User: My target is subunit B of the Na(+)-translocating NADH-quinone reductase from Gammaproteobacteria, possibly just one domain.

Target: MTIKELKKTFKQSQIPVQLLSQEGDIYLCQVDGKHLLRNNDASPAIFHSIGEAKETLGHHIAPHLQLVYSEAYDEMFHPEDKNQ

Starting nanobody: EVQLVESGGRLVRTGGSLRLSCAASGSIDNVLVEGWFRQAPGKEREVVALIVTEDSTTWHADFVKGRFTISRDNAKNTVYLQMNSLKPEDTAVYYCAAYDSPLLRRYWGQGTQVTVSS

In silico complex, binder last:
Amino acid sequence: MTIKELKKTFKQSQIPVQLLSQEGDIYLCQVDGKHLLRNNDASPAIFHSIGEAKETLGHHIAPHLQLVYSEAYDEMFHPEDKNQ
Amino acid sequence: EVQLVESGGRLVRTGGSLRLSCAASGSIDNVLVEGWFRQAPGKEREVVALIVTEDSTTWHADFVKGRFTISRDNAKNTVYLQMNSLKPEDTAVYYCAAYDSPLLRRYWGQGTQVTVSS
Repeated sequence: MTIKELKKTFKQSQIPVQLLSQEGDIYLCQVDGKHLLRNNDASPAIFHSIGEAKETLGHHIAPHLQLVYSEAYDEMFHPEDKNQ
Repeated sequence: EVQLVESGGRLVRTGGSLRLSCAASGSIDNVLVEGWFRQAPGKEREVVALIVTEDSTTWHADFVKGRFTISRDNAKNTVYLQMNSLKPEDTAVYYCAAYDSPLLRRYWGQGTQVTVSS
């Protein structure tokens, strides 16, 4: 899914937008749990900071970004408030 | 789970060429992106090149553009890094990486050493 397509789709439906951070100083973005975010030329979208990602995606999407750390899993205390 | 095994790293002279390979196995049907990273002594690991598994669209870091080329053999589930015009600053451990869905986890190989001599 391109950035242009995401911005268009997000106006109609707030789908999950997830940033993955790990060593290597890059973030990749997954949309709707299955699509890699791409630049408009179809190359993979790569961000070097959360701030860069927020600036590129714009103020409608930026507040809804979900950070995912493959190593920073909160094992038991705050896994999305699982006290149900 | 995805398993990644790099090979092909060795000592080469400045200006030489080298091809690295990364064989992927395990739960590979959900891999979205594969790539190469490198880490020189005392430096942080840095991205070199990425390839989108679905359609083989590529991205290369500016510092390797025109010299390195990432590619993929879909039949073998193997990613390559063709390295040309090697420089001493390319000396590093090169790591293969894969990113899966839906959890967008990142997997690493054990790395392969590339040493470029003057």

Where is the site?

Model: It spans target strands carrying Leu20, Ile26, Leu28, Leu36 and Arg38, plus a loop carrying Pro44 and Ile46. All structures and outcomes here are computed, with nothing measured. Numbering is sequential along each chain, not an antibody scheme. Mutated residues always belong to the binder, and their contact partners to the target.

User: What does L50Q+T58I do?

Model: In CDR2, Leu50 rests on Ile46, while Thr58 grazes Ser43 and Pro44. The variant comes out far behind the start in the prediction. No reliable pose emerges; polar glutamine may suit that hydrophobic spot poorly.

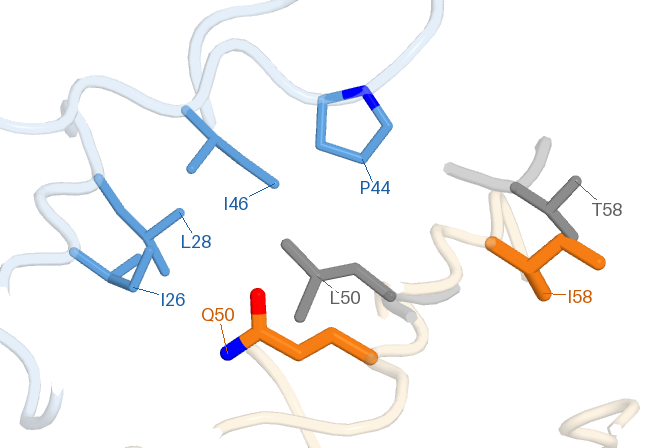
L50Q+T58I near target Pro44 and Ile46, with old side chains gray, new ones orange and target residues blue. Each close-up shows one of several predicted models, with close polar atoms joined by dashes; the text follows the consensus of the predictions, so the two can differ.

User: And T57V+S101A+R106Q?

Model: CDR2's Thr57 touches Ser43. In CDR3, Ser101 hydrogen-bonds to Gln30 and Gly33, and Arg106 to Gln22. This comes out ahead in the prediction and becomes the working design, the basis for further mutations and comparisons. Val57 keeps Ser43, Ala101 loses both bonds, and Gln106 bonds to Gln22 and the Glu23 backbone. That extra bond may help, though no mutation is isolated.

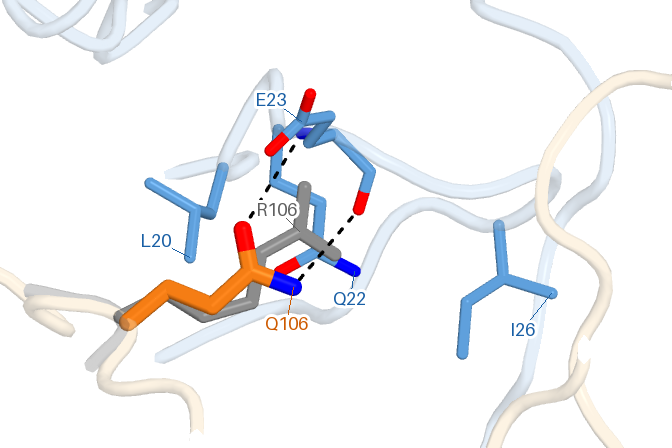
R106Q beside target Gln22 and Glu23.

User: What about Y99H+A101S+Q106N?

Model: CDR3's Tyr99 covers Leu20, Gln22 and Leu28, Ala101 skims Gln30 and Gly33, and Gln106 holds Gln22 and Glu23. The prediction puts this behind. In a shifted pose, Ser101 bonds to Gln30 through its backbone, but His99 keeps only Leu20 and Asn106 loses Glu23. The shorter side chains may lack reach.

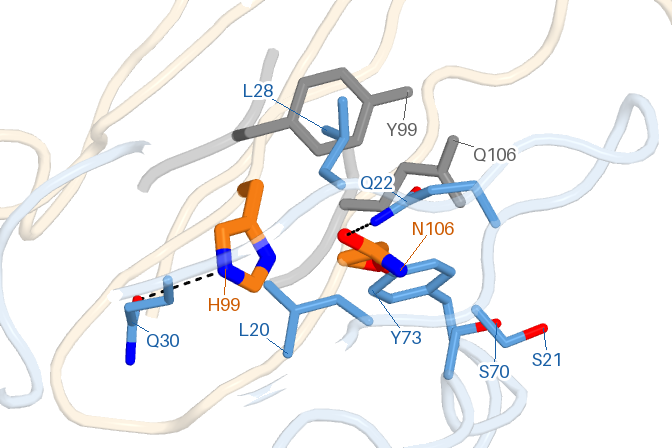
Q106N and Y99H near target Leu20, Gln22 and Leu28.

User: How does V52W+D100L+Q106K fare?

Model: CDR2's Val52 sits against Leu36, Arg38 and Pro44, CDR3's Asp100 brushes Gln30, and Gln106 bonds to Gln22 and Glu23. It falls behind in the prediction. Trp52 adds Leu28 and Ile46, Leu100 has no lasting partner, and Lys106 loses Glu23. The pose moves and binder Phe37 leaves Ile26, so tryptophan's bulk may displace other contacts.

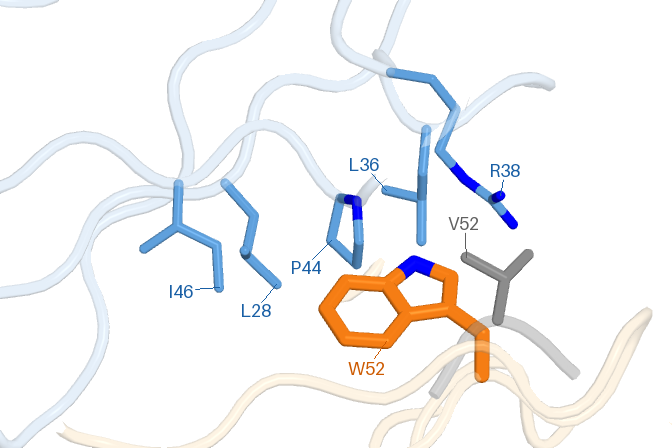
V52W among target Leu36, Arg38 and Pro44.

User: And V52F+W59L+L104H?

Model: Val52 meets Leu36, Arg38 and Pro44; CDR2's Trp59 covers Pro44 and Ile46; CDR3's Leu104 touches Leu20, Cys29 and Gln30. This lands far behind in the prediction. Without a dependable pose, disrupted hydrophobic packing is only a guess.

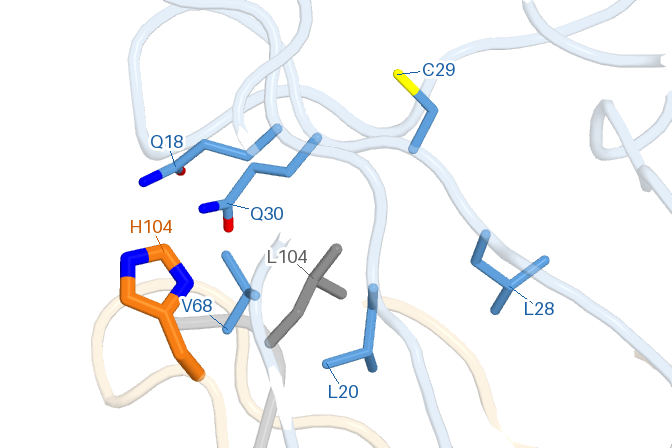
L104H, laid onto the earlier pose, near target Leu20, Cys29 and Gln30.

User: What happens with V33F+T58N?

Model: CDR1's Val33 lies on Leu28 and Leu36, while Thr58 hardly reaches the target. The variant comes out ahead in the prediction and is carried forward. Phe33 keeps both leucines, Asn58 has no steady partner, and a shift brings binder Leu32 onto Gln30, His35 and Leu36. The ring plausibly fills this hydrophobic patch better.

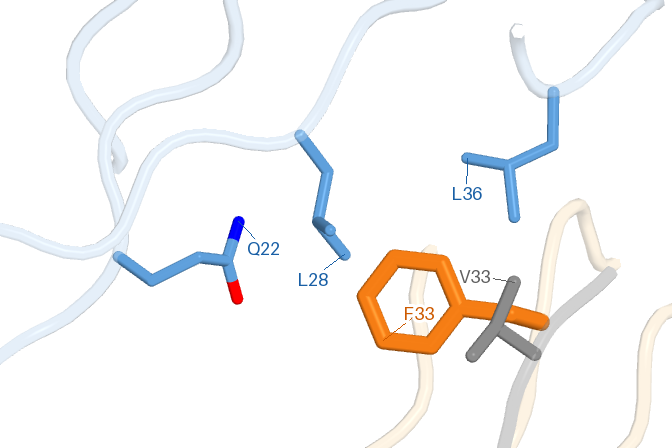
V33F against target Leu28 and Leu36.

User: And L32D+N58A+R105K?

Model: CDR1's Leu32 touches Gln30, His35 and Leu36; Asn58 and CDR3's Arg105 lack stable contacts. The prediction places this ahead, making it the working design. Asp32 hydrogen-bonds to the Leu36 backbone, Ala58 skims the target loop, and Lys105 forms a salt bridge with Glu71. As the pose shifts, binder Phe33 gains Arg38 and Pro44. The new polar links may anchor that packing.

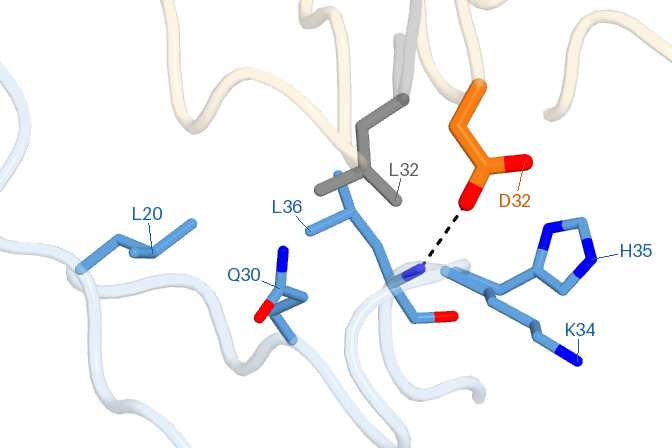
L32D beside target His35 and Leu36.

User: What about D32L+V57T+Q106R?

Model: Asp32 holds the Leu36 backbone, Val57 touches Ala42 and Ser43, and Gln106 rests on Gln22. This comes out behind in the prediction. Thr57 bonds to Arg38 and Arg106 pairs with Glu23, but Leu32 loses the backbone bond and binder Phe33 slips off Arg38 and Pro44. Those losses may outweigh the gains.

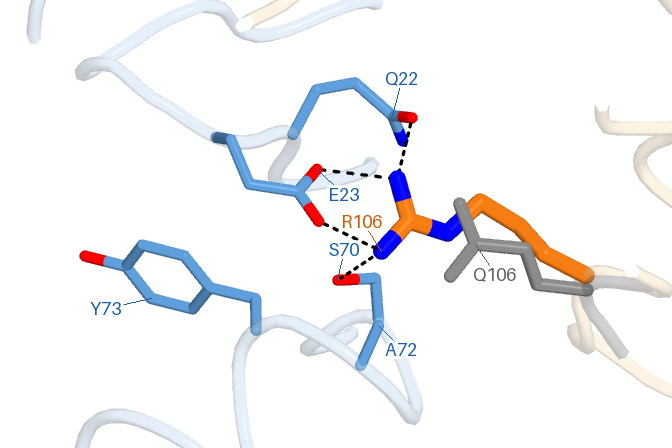
Q106R near target Gln22, Glu23 and Ser70, with the old binder laid onto the new pose.

User: How about V57L+Y99P+P102G?

Model: Val57 meets Ala42 and Ser43, Tyr99 covers Gln22, Leu28 and Leu36, and CDR3's Pro102 touches Lys34. In the prediction, it falls far behind. Leu57 loses Ser43, Pro99 loses Gln22, and Gly102 only grazes the target. Moving proline and introducing flexible glycine may reshape CDR3.

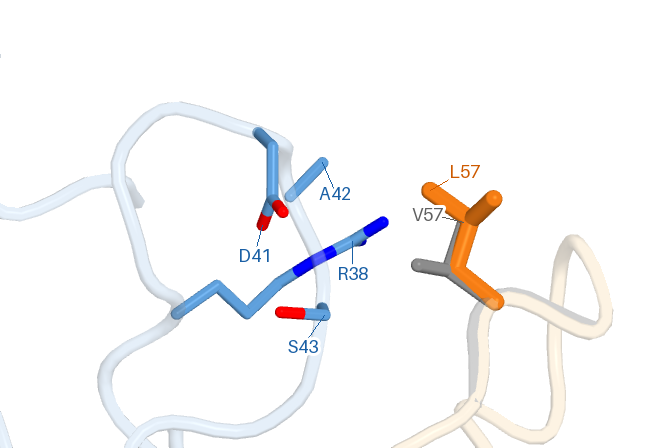
V57L near target Ala42 and Ser43, with the old binder laid onto the new pose.

User: And W59F+A101L+Q106D?

Model: Trp59 covers Pro44 and Ile46, Ala101 contacts Gln30, His35 and Leu36, and Gln106 touches Gln22. The variant ends up far behind in the prediction. Phe59 keeps both partners, but Leu101 loses His35, Asp106 sits near Glu71, and binder Asp32 leaves Leu36. Repulsion between the neighboring acids may contribute.

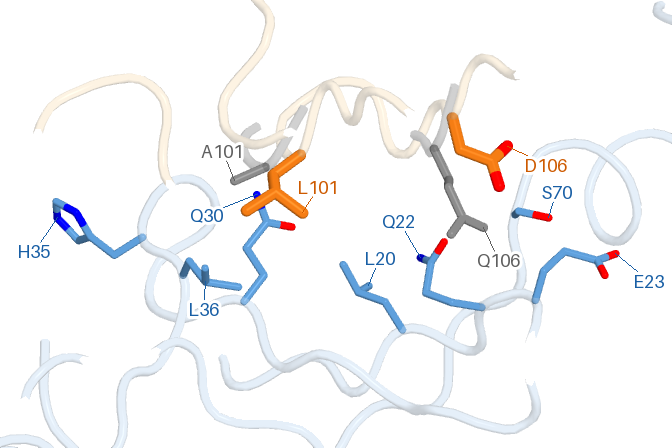
A101L and Q106D near target Gln22, His35 and Leu36.

User: What does Y99H+P102A+Q106N do?

Model: Tyr99 lies on Gln22, Leu28 and Leu36, Pro102 on Lys34, and Gln106 on Gln22. The prediction leaves it behind. Asn106 bonds to Gln22 in a shifted pose, but His99 scarcely touches the target and Ala102 disengages. Reduced CDR3 packing is a likely cause.

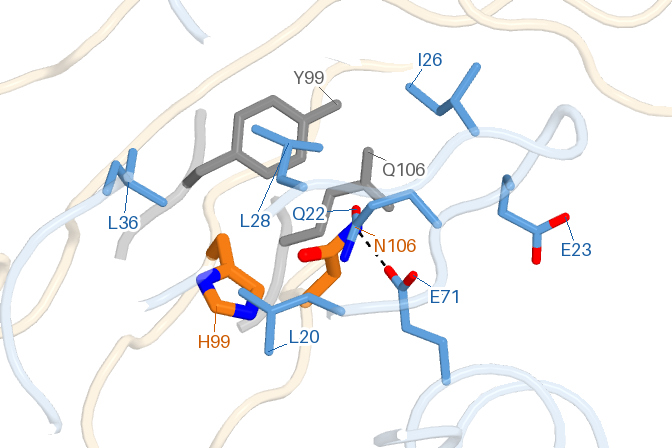
Y99H and Q106N near target Gln22, Leu28 and Leu36.

User: And Y99V+K105F?

Model: Tyr99 has those same three partners, and Lys105 pairs with Glu71. This comes out behind in the prediction. Val99 retains the leucines but loses Gln22, while Phe105 trades the salt bridge for contact with Tyr73. Binder Arg45 also loses its bridge to Glu23, so reduced charge pairing may matter.

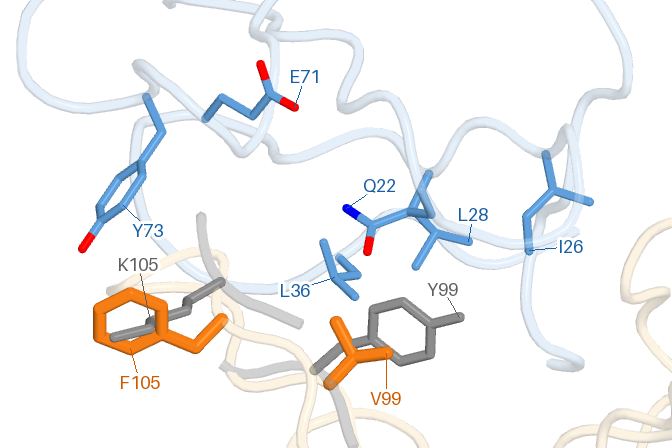
Y99V+K105F near target Leu28, Glu71 and Tyr73.

User: How does F33I+Y99H fare?

Model: Phe33 spans Leu28, Leu36, Arg38 and Pro44, sharing the leucines with Tyr99. The prediction puts the variant far behind. Ile33 reaches only the leucines, and His99 bonds to Gln22 but loses Leu36. Two large aromatic rings probably cover this surface better.

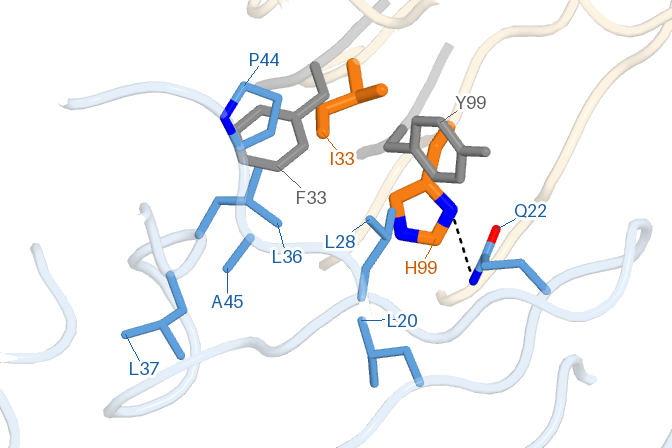
F33I+Y99H over target Leu28, Leu36 and Pro44.

User: What about F33Y+L50I+P102L?

Model: Phe33 spans that same patch, Leu50 meets Pro44 and Ile46, and Pro102 touches Lys34. It comes out far behind in the prediction. Tyr33 bonds to Gln22 and leaves Arg38 and Pro44, Ile50 makes only glancing contact, and Leu102 has no steady partner. The added hydroxyl may redirect the ring, while isoleucine's branching may fit poorly.

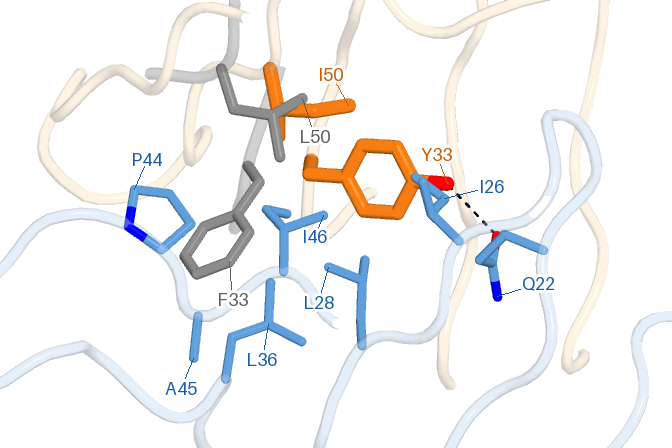
F33Y and L50I near target Gln22, Pro44 and Ile46.

User: And V52I+D55E+P102R?

Model: Val52 touches Arg38 and Pro44, CDR2's Asp55 pairs with Arg38, and Pro102 meets Lys34. This falls far behind in the prediction. All those contacts persist and Ile52 adds Ser43, so the contacts do not explain the result.

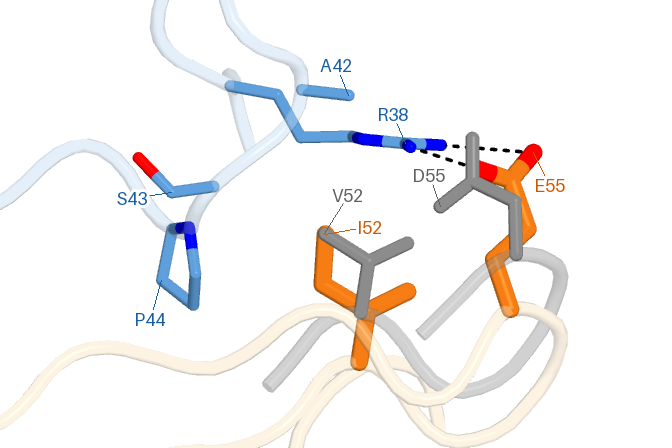
V52I and D55E beside target Arg38, Ser43 and Pro44.

User: What happens with D32F+Y99V+L104G?

Model: Asp32 bonds to Leu36, Tyr99 covers Gln22, Leu28 and Leu36, and Leu104 touches Leu20, Gln30 and Val68. The prediction has it far behind. Phe32 loses the bond, Val99 keeps only Gln22, and Gly104 exchanges its packing for a backbone bond to Gln22. Lost hydrophobic coverage probably contributes.

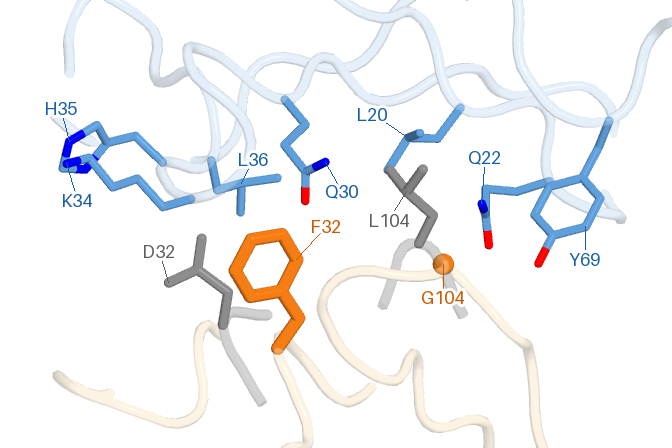
D32F and L104G near target Leu20, Gln30 and Leu36.

User: Which design is best overall?

Model: The working design carrying L32D+V33F+T57V+T58A+S101A+R105K+R106Q comes out far ahead of the start in the prediction, with a confidently modelled interface.

Sequence: EVQLVESGGRLVRTGGSLRLSCAASGSIDNVDFEGWFRQAPGKEREVVALIVTEDSVAWHADFVKGRFTISRDNAKNTVYLQMNSLKPEDTAVYYCAAYDAPLLKQYWGQGTQVTVSS

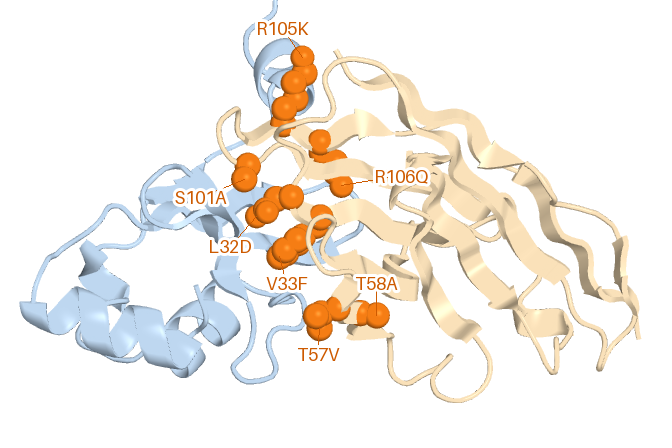
The final complex, with the target pale blue, the binder pale orange and side chains differing from the start as orange spheres.

User: What does this target want from a binder?

Model: The predictions favor aromatic cover of target Leu28 and Leu36 by binder Phe33 and Tyr99. Around these, they favor hydrophobic Leu50, Val52 and Trp59 against the target's Pro44 loop, and Leu104 on target Leu20. The favored polar links join binder Asp32 to the Leu36 backbone, and binder Arg45, Asp55 and Lys105 to target Glu23, Arg38 and Glu71, respectively. Small Ala101, rigid Pro102 and neutral Gln106 suit CDR3.

Because mutations come in groups, each preference is an inference. The predictions argue against enlarging binder Val52, shrinking either central aromatic, replacing Leu50, Pro102 or Leu104, or placing an acid near target Glu71.